# Designing a minibinder against enamine/imine deaminase

The target is enamine/imine deaminase, and the binder is a 93-residue minibinder.

Target sequence: MPVSRIKPVHSDDAPKAIGPYSQAVSAGDFTFVSGQIGMDPRTGNIVEGGIREQTAQVLNNLRAILVTAGLSTKDVVKAEVYLSDMNDFAVMNEVYAASFSGDTKPARAAVQVARLPRDVLVEISCIAYRGK

Starting binder sequence: DKNKAARPSVKKLKGIPLDEAVDKVKDAIKEELKKFGVDVDDSKLSKLDKQDFSKEAFEVEIEIKDGDDTVSVFTFVYNIKGKADVTIFIRRN

This is the structural model for those sequences.
Amino acid sequence: MPVSRIKPVHSDDAPKAIGPYSQAVSAGDFTFVSGQIGMDPRTGNIVEGGIREQTAQVLNNLRAILVTAGLSTKDVVKAEVYLSDMNDFAVMNEVYAASFSGDTKPARAAVQVARLPRDVLVEISCIAYRGK
Amino acid sequence: DKNKAARPSVKKLKGIPLDEAVDKVKDAIKEELKKFGVDVDDSKLSKLDKQDFSKEAFEVEIEIKDGDDTVSVFTFVYNIKGKADVTIFIRRN
């Protein structure tokens, strides 16, 4: 058994971890990506616009982390979508579908929550699997 | 890793007219690949010619051989009424 079971992942092209968490953590063949919000990593600001623009930025942040880990959106096996307003689901889903257009879609839950960090409209976390 | 050639690169294009998008994306990919020491022509990027840039969004992956290595190019395109916003990730595998 290897002595190192948990490896952090860090991308300069996704928002920096500014608290007691990693952007992602790999444990064996699985990579667990922290929930991403629509923050532009270069400015530290939430992108202008609404659910479309924020979802696009969320997905770009996830991609940056996955690519740094040697993975892509094709390796995602589970996604958790958190919305501030479930009425945004259809628009969020249009943008989301572009990132997960492969043969096997990730397992997913999408739920409305009382409040999200920075009062954003959407947050998405995911789990990826390297052993394809 | 502190070596720029070993880290993924990211390039963004905003507000590109759809009728110019495929050519501008190819040019941007070629420019970024040169930073990795990889020189390609349009024939290596032909998968982009198969994409419908009028769709709401799409993502495509192109893998390019570079000696014993490969380089992956991931292109994400988001369409707002005839304008393309594009993000390109390039990673040496």
């Amino acid at each position: 058994m290897p002595v190192s079971r948990i490896k952090p992942v860090h991308s300069d092209d996704a928002p920096k971890a500014i608290g007691p968490y990693s952007q992602a953590v790999s444990a064996g063949d699985f990579t667990f990506v922290s929930g991403q919000i629509g923050m532009d990593p270069r400015t530290g600001n939430i992108v202008e616009g609404g659910i479309r623009e924020q979802t696009a930025q969320v997905l770009n942040n996830l991609r940056a982390i996955l690519v740094t880990a040697g993975l892509s959106t094709k390796d995602v096996v589970k996604a958790e979508v958190y919305l501030s307003d479930m009425n945004d689901f259809a628009v969020m889903n249009e943008v989301y579908a572009a990132s997960f257009s492969g043969d096997t879609k990730p397992a997913r839950a999408a739920v409305q929550v009382a409040r999200l960090p920075r009062d954003v409209l959407v947050e998405i976390s995911c789990i990826a699997y390297r052993g394809k | 890793d502190k070596n720029k050639a070993a880290r993924p690169s990211v390039k963004k294009l905003k507000g590109i007219p759809l009728d110019e998008a495929v050519d501008k994306v190819k040019d941007a990919i070629k420019e970024e690949l040169k930073k990795f020491g990889v020189d390609v022509d349009d024939s290596k990027l032909s998968k982009l010619d198969k994409q419908d840039f009028s769709k709401e969004a799409f993502e495509v992956e192109i893998e390019i051989k570079d000696g014993d290595d490969t380089v992956s190019v991931f292109t994400f395109v988001y369409n707002i009424k005839g304008k393309a916003d594009v993000t390109i990730f390039i990673r040496r595998n």

Every structure described here, and every stated effect on binding, comes from computer prediction; none of it was measured in a laboratory.

## 1. Lys12 to Tyr and Arg91 to Pro

The first variant changed two binder residues. Lys12, on the first strand, made only slight contact with the target's Gln57. Arg91, on the fourth strand, did much more: its side chain hydrogen-bonded to the backbone of the target's Val67 and Leu71 and lay against Val67 and Gly70.

The variant was predicted to lose a great deal of affinity, so the starting design remained the running best. The model could not place the altered binder reliably, which leaves no new contacts to read. A likely factor is that proline has no charged, hydrogen-bonding side chain to replace arginine's, but the Lys12 change was made alongside it and its share is unknown.

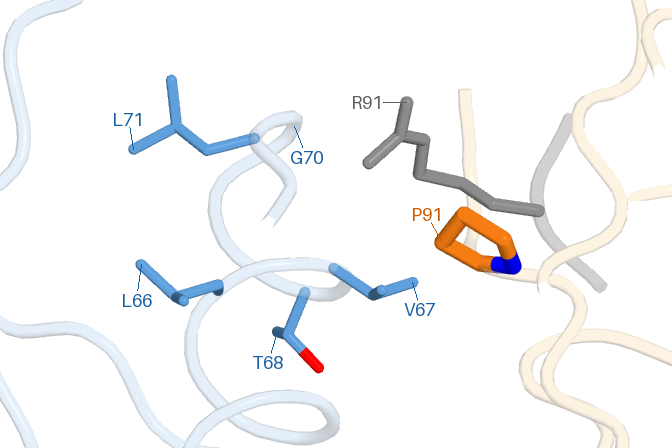
Close-up of Arg91 to Pro, with the variant laid onto the earlier design's pose: old side chain gray, new one orange, and the target's Leu66, Val67, Thr68, Gly70 and Leu71 blue. Here and below, any dashes link polar atoms that lie close in one sampled model; some don't hold up in repeat predictions, and the text doesn't count them.

## 2. Val10 to Lys and Glu56 to Ser

Val10, on the binder's first strand, rested against the target's Asp13. Glu56, in a loop, formed a salt bridge with the target's Arg52 but also sat close to Glu94, a residue of the same charge. This variant replaced the valine with lysine and the glutamate with serine.

It was predicted to bind the target more tightly than the starting design, and it became the running best. Lys10 kept the contact with Asp13 and added a side-chain hydrogenbond to that residue's backbone. Ser56 touched Arg52 and Glu94 only lightly. The likely reason is charge: a positive side chain suits Asp13, and removing Glu56 ended the repulsion from Glu94, though at the cost of a salt bridge. The two effects cannot be separated here.

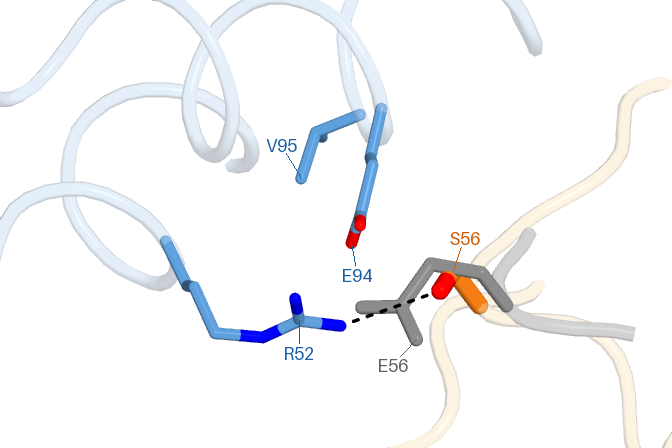
Close-up of Glu56 to Ser, with the target's Arg52, Glu94 and Val95.

## 3. Gln51 to Lys and Ser56 to Gly

Both changes fell in binder loops. Gln51 had no lasting contact with the target, while the newly introduced Ser56 lightly touched the target's Arg52 and Glu94.

Together, the changes were modelled as leaving a weaker binder, and the running best was kept. Lys51 still reached nothing on the target. Gly56 retained a faint contact with Glu94 but lost the one with Arg52. Losing serine's small polar side chain may have contributed, although contacts this slight do not fully explain the result.

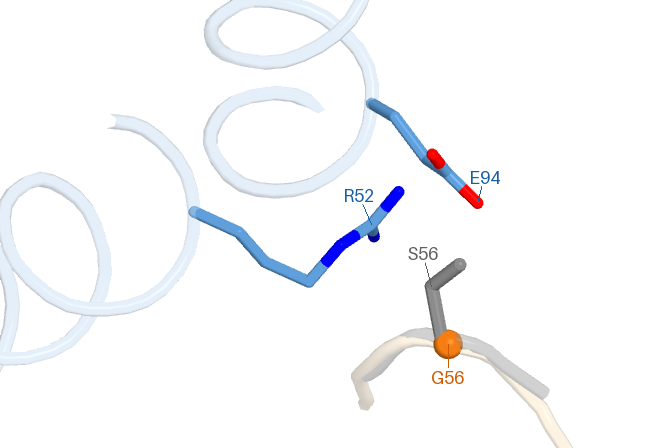
Close-up of Ser56 to Gly, with the target's Arg52 and Glu94.

## 4. Phe89 to Tyr and Arg91 to Leu

This variant altered two neighboring contact positions on the binder's fourth strand. Phe89 packed against the target's Arg63, Ala64 and Val67. Arg91 still held the backbone of Val67 and Leu71 through its side chain, and also covered Val67 and Gly70.

For the target, the predicted effect was strongly unfavorable, and the variant was set aside. Its binding pose was too uncertain to give a contact list. Leucine can cover a nonpolar surface but cannot make arginine's hydrogen bonds, which is a plausible part of the loss. Tyrosine's added hydroxyl may also have mattered; the pair does not show which change did more.

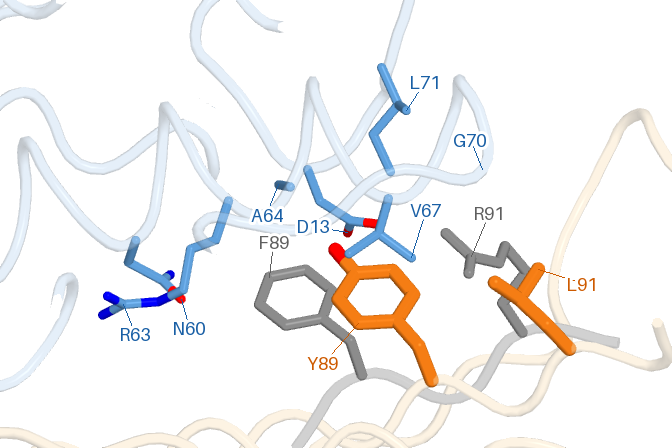
Close-up of Phe89 to Tyr and Arg91 to Leu, with the target's Asp13, Asn60, Arg63, Ala64, Val67, Gly70 and Leu71.

## 5. Lys10 to Arg and Phe74 to Tyr

Lys10, gained two variants earlier, hydrogen-bonded to the backbone of the target's Asp13 and lay against that residue. Phe74, on the binder's third strand, packed against the target's Val67 and Ser72. Here the lysine became arginine and the phenylalanine became tyrosine.

The variant was predicted to lose affinity by a large margin, and the running best stood. No dependable arrangement of the two proteins emerged. Arginine keeps lysine's positive charge, so loss of charge cannot be the explanation. Beyond that, the contacts do not reveal whether arginine's different shape, tyrosine's hydroxyl or the combination was at fault.

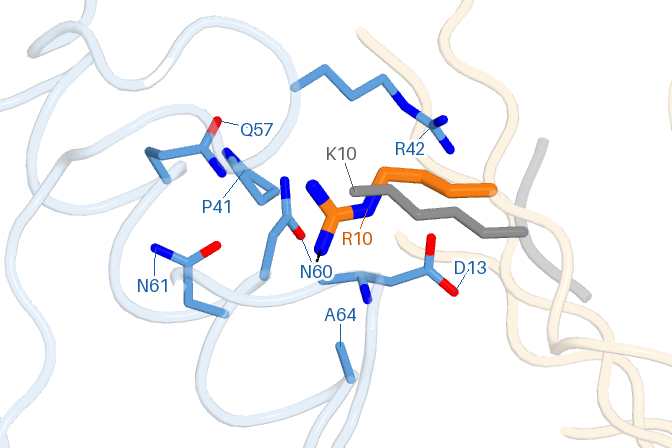
Close-up of Lys10 to Arg, with the target's Asp13, Pro41, Arg42, Gln57, Asn60, Asn61 and Ala64.

## 6. Thr75 to Val and Ile80 to Ser

Both residues lie on the binder's third strand. Thr75 had no steady contact with the target, and Ile80 only brushed the target's Glu53. They were replaced by valine and serine.

This variant was predicted to bind the target more tightly, and it became the new running best. Neither new side chain made a steady contact of its own. The gains appeared elsewhere on the binder: Glu59 hydrogen-bonded to the target's Ser99, Phe76 reached Ala56, and Tyr78 hydrogen-bonded to Glu53. Taking a nonpolar isoleucine away from the charged Glu53 may have helped, but the contributions of the two changes remain unresolved.

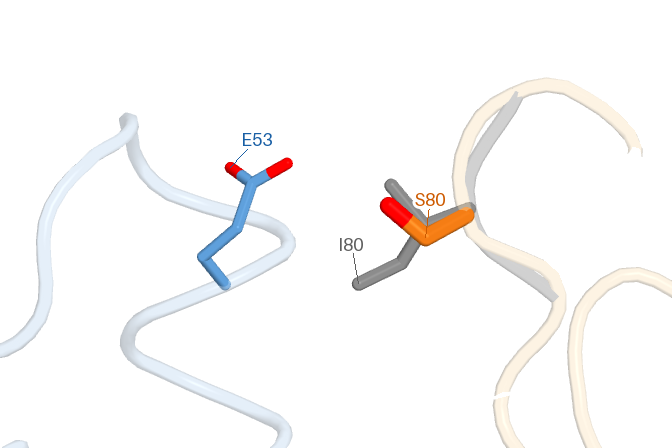
Close-up of Ile80 to Ser, with the target's Glu53.

## 7. Ser56 to Arg and Thr87 to Gln

In the running best, the binder's Ser56 now hydrogen-bonded to the target's Arg52 and packed against Glu94. Thr87, on the fourth strand, both hydrogen-bonded to the target's Asn60 and lay against it. This variant put arginine at position 56 and glutamine at position 87.

The changes were modelled as leaving a much weaker binder, so neither was carried forward. The predicted complex was too unsettled to show what the new side chains would touch. Arginine at position 56 would bring positive charge near the target's own Arg52, a likely source of repulsion, although the longer glutamine may have contributed as well.

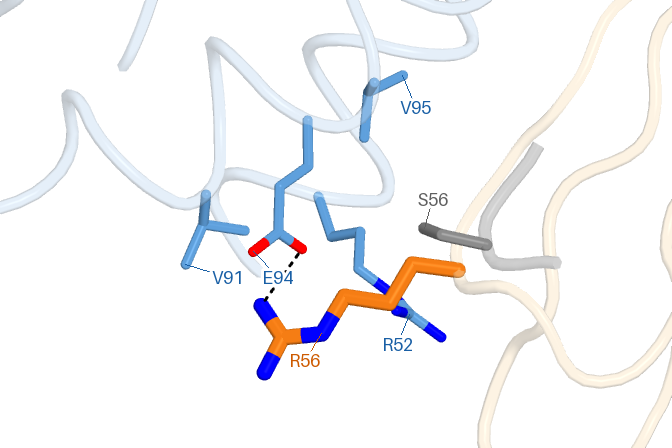
Close-up of Ser56 to Arg, with the target's Arg52, Val91, Glu94 and Val95.

## 8. Tyr78 to Leu

This was a single change, on the binder's third strand. Tyr78 packed against the target's Arg52, Glu53 and Ala56, and also hydrogen-bonded to Glu53.

For the target, the predicted effect was strongly favorable, and the variant became the running best. Leu78 gave up the hydrogen bond and the contact with Arg52, kept those with Glu53 and Ala56, and gained one with Val95. Elsewhere, Lys12 formed a salt bridge with Asp40, Ser56 hydrogen-bonded to Arg52 through its own backbone, and Ala57 met Val95. There were losses too: Glu59 no longer packed against Arg63, Phe76 left Asn60, and Phe89 left Val67. The likely reason for the net gain is that leucine, smaller and wholly nonpolar, suits the surface formed by Ala56 and Val95.

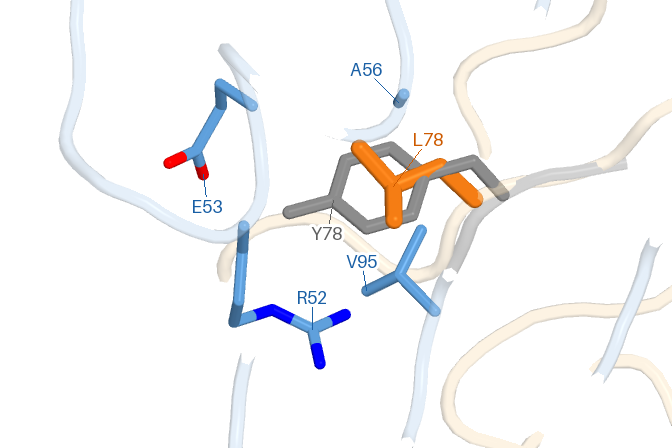
Close-up of Tyr78 to Leu, with the target's Arg52, Glu53, Ala56 and Val95.

## 9. Ala57 to Trp and Leu78 to Ile

Ala57, on the binder's second strand, touched the target's Val95. Leu78 met the same valine, along with Glu53 and Ala56. The alanine became tryptophan and the leucine became isoleucine.

The variant was predicted to lose much of its affinity, and the running best was retained. The model gave no trustworthy placement for it. Tryptophan is far larger than alanine and may not have fitted against the helix carrying Val95. Isoleucine is close to leucine in size and polarity, but its part in the loss was not tested separately.

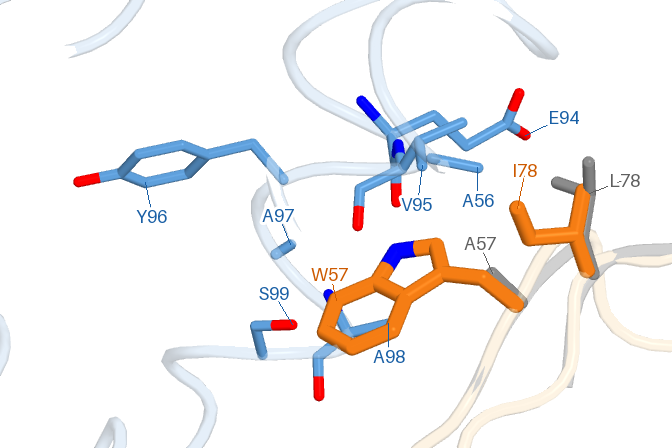
Close-up of Ala57 to Trp and Leu78 to Ile, with the variant laid onto the earlier design's pose and the target's Ala56, Glu94, Val95, Tyr96, Ala97, Ala98 and Ser99.

## 10. Ala57 to Leu and Arg91 to Met

Ala57 again started from its small contact with the target's Val95, this time changing to leucine. Arg91, with its side-chain hydrogen bonds to the backbone of Val67 and Leu71, changed to methionine.

This variant was predicted to bind the target much more loosely, and it was not kept. Leu57 spread over Glu94, Val95 and Ala98, while Met91 still covered Val67 and Gly70 but lost both hydrogen bonds. Lys12 gained a hydrogen bond to Gln57 and Phe76 a contact with Asn60. Glu59, however, lost its hydrogen bonds to Thr73 and Ser99 and its packing against Ser99. The likely lesson is that added nonpolar contact did not make up for the lost polar ones.

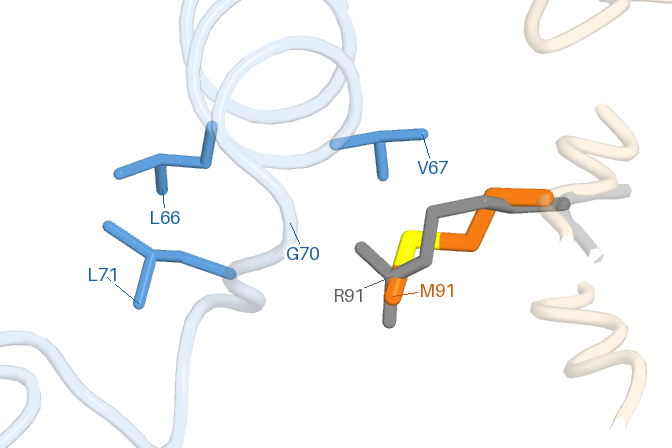
Close-up of Arg91 to Met, with the target's Leu66, Val67, Gly70 and Leu71.

## 11. Leu78 to Lys and Phe89 to Trp

Leu78 packed against the target's Glu53, Ala56 and Val95, and Phe89 against Arg63 and Ala64. This variant introduced lysine at the first position and tryptophan at the second.

The pair was modelled as leaving a far weaker binder, and the running best was unchanged. The new contacts could not be determined with any confidence. Lysine could in principle attract Glu53, but its charge is poorly suited to Ala56 and Val95, which may explain part of the drop. Tryptophan's greater bulk is another possible cause.

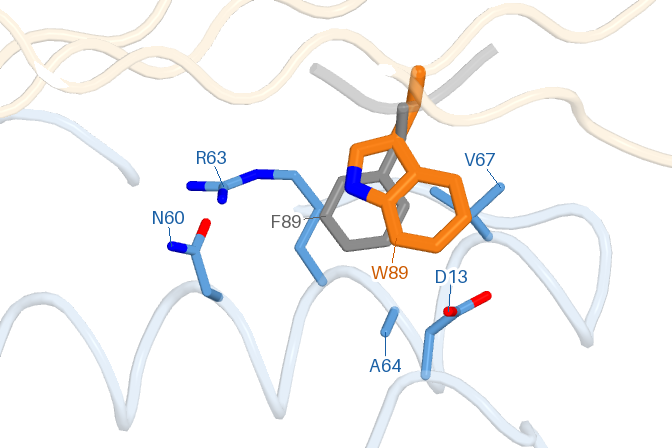
Close-up of Phe89 to Trp, with the target's Asp13, Asn60, Arg63, Ala64 and Val67.

## 12. Phe58 to Ile

Phe58, on the binder's second strand, grazed the target's Ala98. It was changed on its own to isoleucine.

For the target, there was essentially no predicted effect, and the running best was kept. Ile58 made the same faint contact with Ala98. Lys10 lost its hydrogen bond to the backbone of Asp13, without a noticeable overall cost. Both side chains at position 58 are nonpolar and lie at the edge of the interface, which probably explains the tolerance.

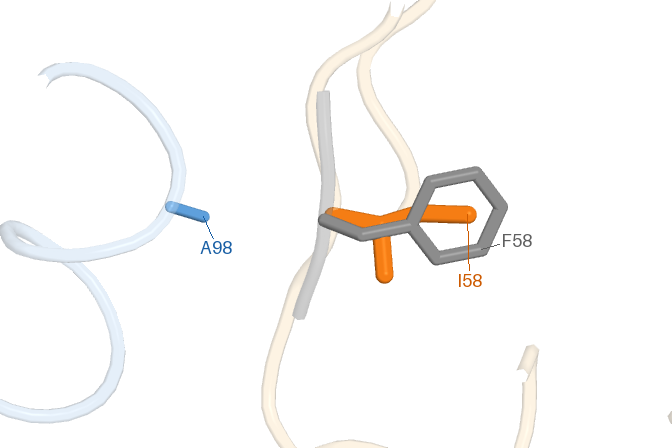
Close-up of Phe58 to Ile, with the target's Ala98.

## 13. Lys2 to Met

Lys2 lies in a loop near the start of the binder and had no steady contact with the target. Methionine replaced it as a single change.

The variant was predicted to keep its affinity, and the running best was not replaced. Met2 also made no steady contact. With the target out of reach of either side chain, losing the positive charge probably had little to act on.

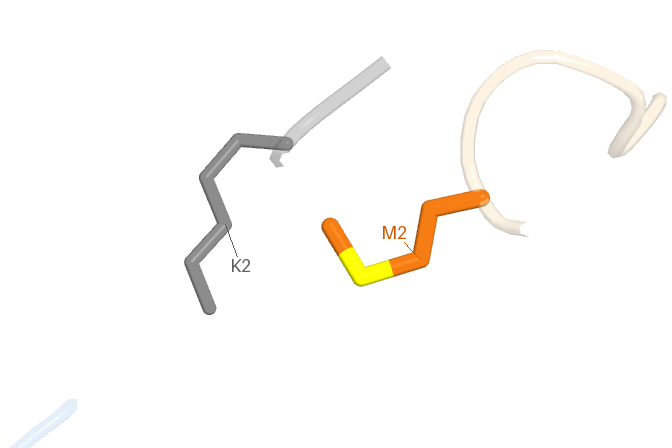
Close-up of Lys2 to Met, with the old binder laid onto the new pose and no target residue close enough to be drawn.

## 14. Lys10 to Phe and Thr87 to Leu

Lys10 still hydrogen-bonded to the backbone of the target's Asp13 and packed against it. Thr87 hydrogen-bonded to Asn60 and lay alongside it. Both were replaced by nonpolar residues, phenylalanine and leucine.

The variant was predicted to bind the target much more loosely, and it was dropped. Phe10 touched Asp13, Ala64 and Val67, and Leu87 stayed against Asn60, but both original hydrogen bonds disappeared. Phe89 regained Val67, while Lys12 lost its salt bridge with Asp40, Ala57 its contact with Val95, and Glu59 its hydrogen bond to Thr73. The exchange of polar contacts for nonpolar ones was probably a poor one, whichever change weighed more.

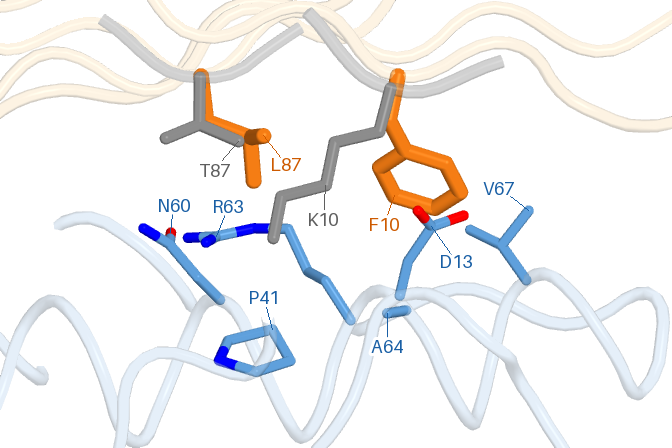
Close-up of Lys10 to Phe and Thr87 to Leu, with the target's Asp13, Pro41, Asn60, Arg63, Ala64 and Val67.

## 15. Glu59 to Tyr and Arg91 to Gln

Glu59, on the binder's second strand, formed a salt bridge with the target's Arg63, hydrogen-bonded to Thr73 and Ser99, and packed against Ser99. Arg91 kept its familiar hold on the backbone of Val67 and Leu71. They became tyrosine and glutamine.

Together they were modelled as leaving a much weaker binder, so the running best remained. Tyr59 lay against Arg63 and Ser99 without the salt bridge or hydrogen bonds, and Gln91 kept only its contact with Val67. Glu61 gained a hydrogen bond to Ser72 and Phe89 a contact with Asp13, while Phe76 lost Leu59. Removing the negative charge opposite Arg63 is a likely contributor, but so is the loss of arginine at position 91.

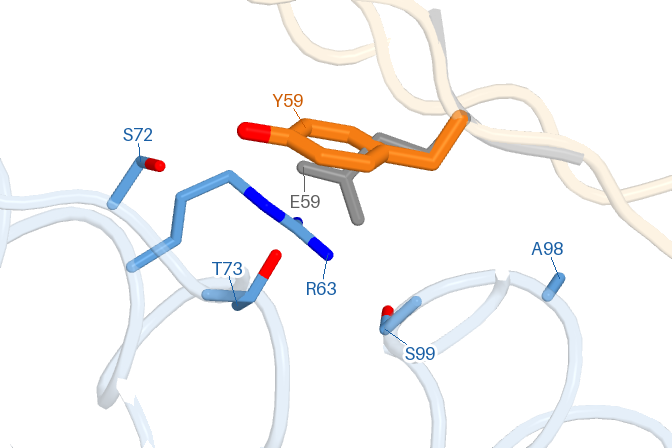
Close-up of Glu59 to Tyr, with the target's Arg63, Ser72, Thr73, Ala98 and Ser99.

## 16. Phe74 to Gln and Phe76 to His

Two phenylalanines on the binder's third strand were changed together. Phe74 packed against the target's Val67 and Ser72; Phe76 packed against Ala56, Leu59 and Arg63. Glutamine and histidine took their places.

For the target, the predicted effect was strongly unfavorable, and the variant was not carried forward. The modelled complex was too uncertain to assign new contacts. Both replacements are more polar than phenylalanine, so weaker nonpolar packing is a reasonable explanation for the pair as a whole.

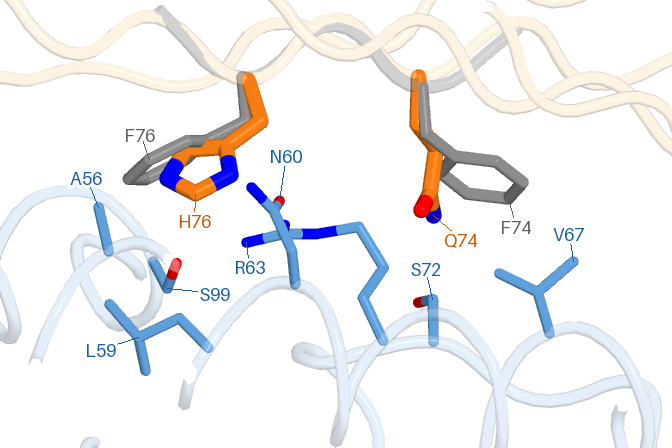
Close-up of Phe76 to His and Phe74 to Gln, with the variant laid onto the earlier design's pose and the target's Ala56, Leu59, Asn60, Arg63, Val67, Ser72 and Ser99.

## The final design

The overall best was the Tyr78 to Leu variant, which also carried Val10 to Lys, Glu56 to Ser, Thr75 to Val and Ile80 to Ser. It was predicted to bind far more tightly than the starting design.

Final binder sequence: DKNKAARPSKKKLKGIPLDEAVDKVKDAIKEELKKFGVDVDDSKLSKLDKQDFSKSAFEVEIEIKDGDDTVSVFVFVLNSKGKADVTIFIRRN

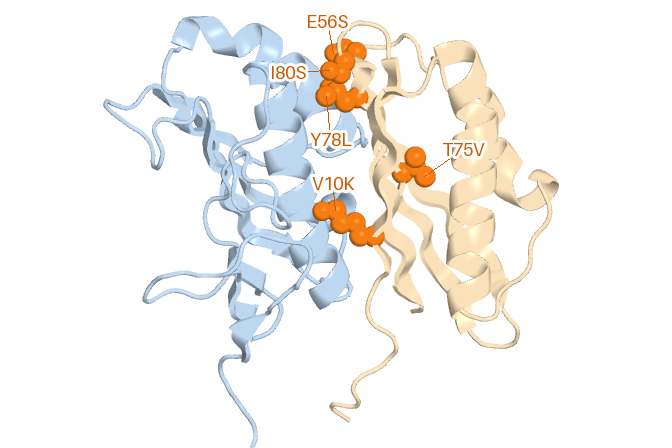
The whole final complex, with the target pale blue, the binder pale orange, and the side chains that differ from the start shown as orange spheres.

## What this target wants from a binder

The predictions favor a nonpolar center with polar and charged contacts around it. On the binder, Leu78 should stay a compact nonpolar residue against the target's Ala56 and Val95; its advantage over tyrosine was seen in isolation. Phe74, Phe76 and Phe89 are best kept as they are, since every variant that altered them was predicted to be much weaker, though always with a second change present. Ala57 is best left small, with the same caution.

Around that center, Arg91 is the side chain to protect. Proline, leucine, methionine and glutamine all accompanied large predicted losses, and none can reproduce its charged side chain. Glu59 suits the target's Arg63, Thr73 and Ser99, Thr87 suits Asn60, and Lys10 suits Asp13, where even arginine came with a large loss. At position 56, near both Arg52 and Glu94, small and polar serine looks better than glutamate, glycine or arginine, although each comparison included another change.

Avoid giving up these polar contacts for extra nonpolar surface, and avoid bulk at position 57. Positions 2 and 58 tolerated the single changes tried, so they offer freedom but little expected gain.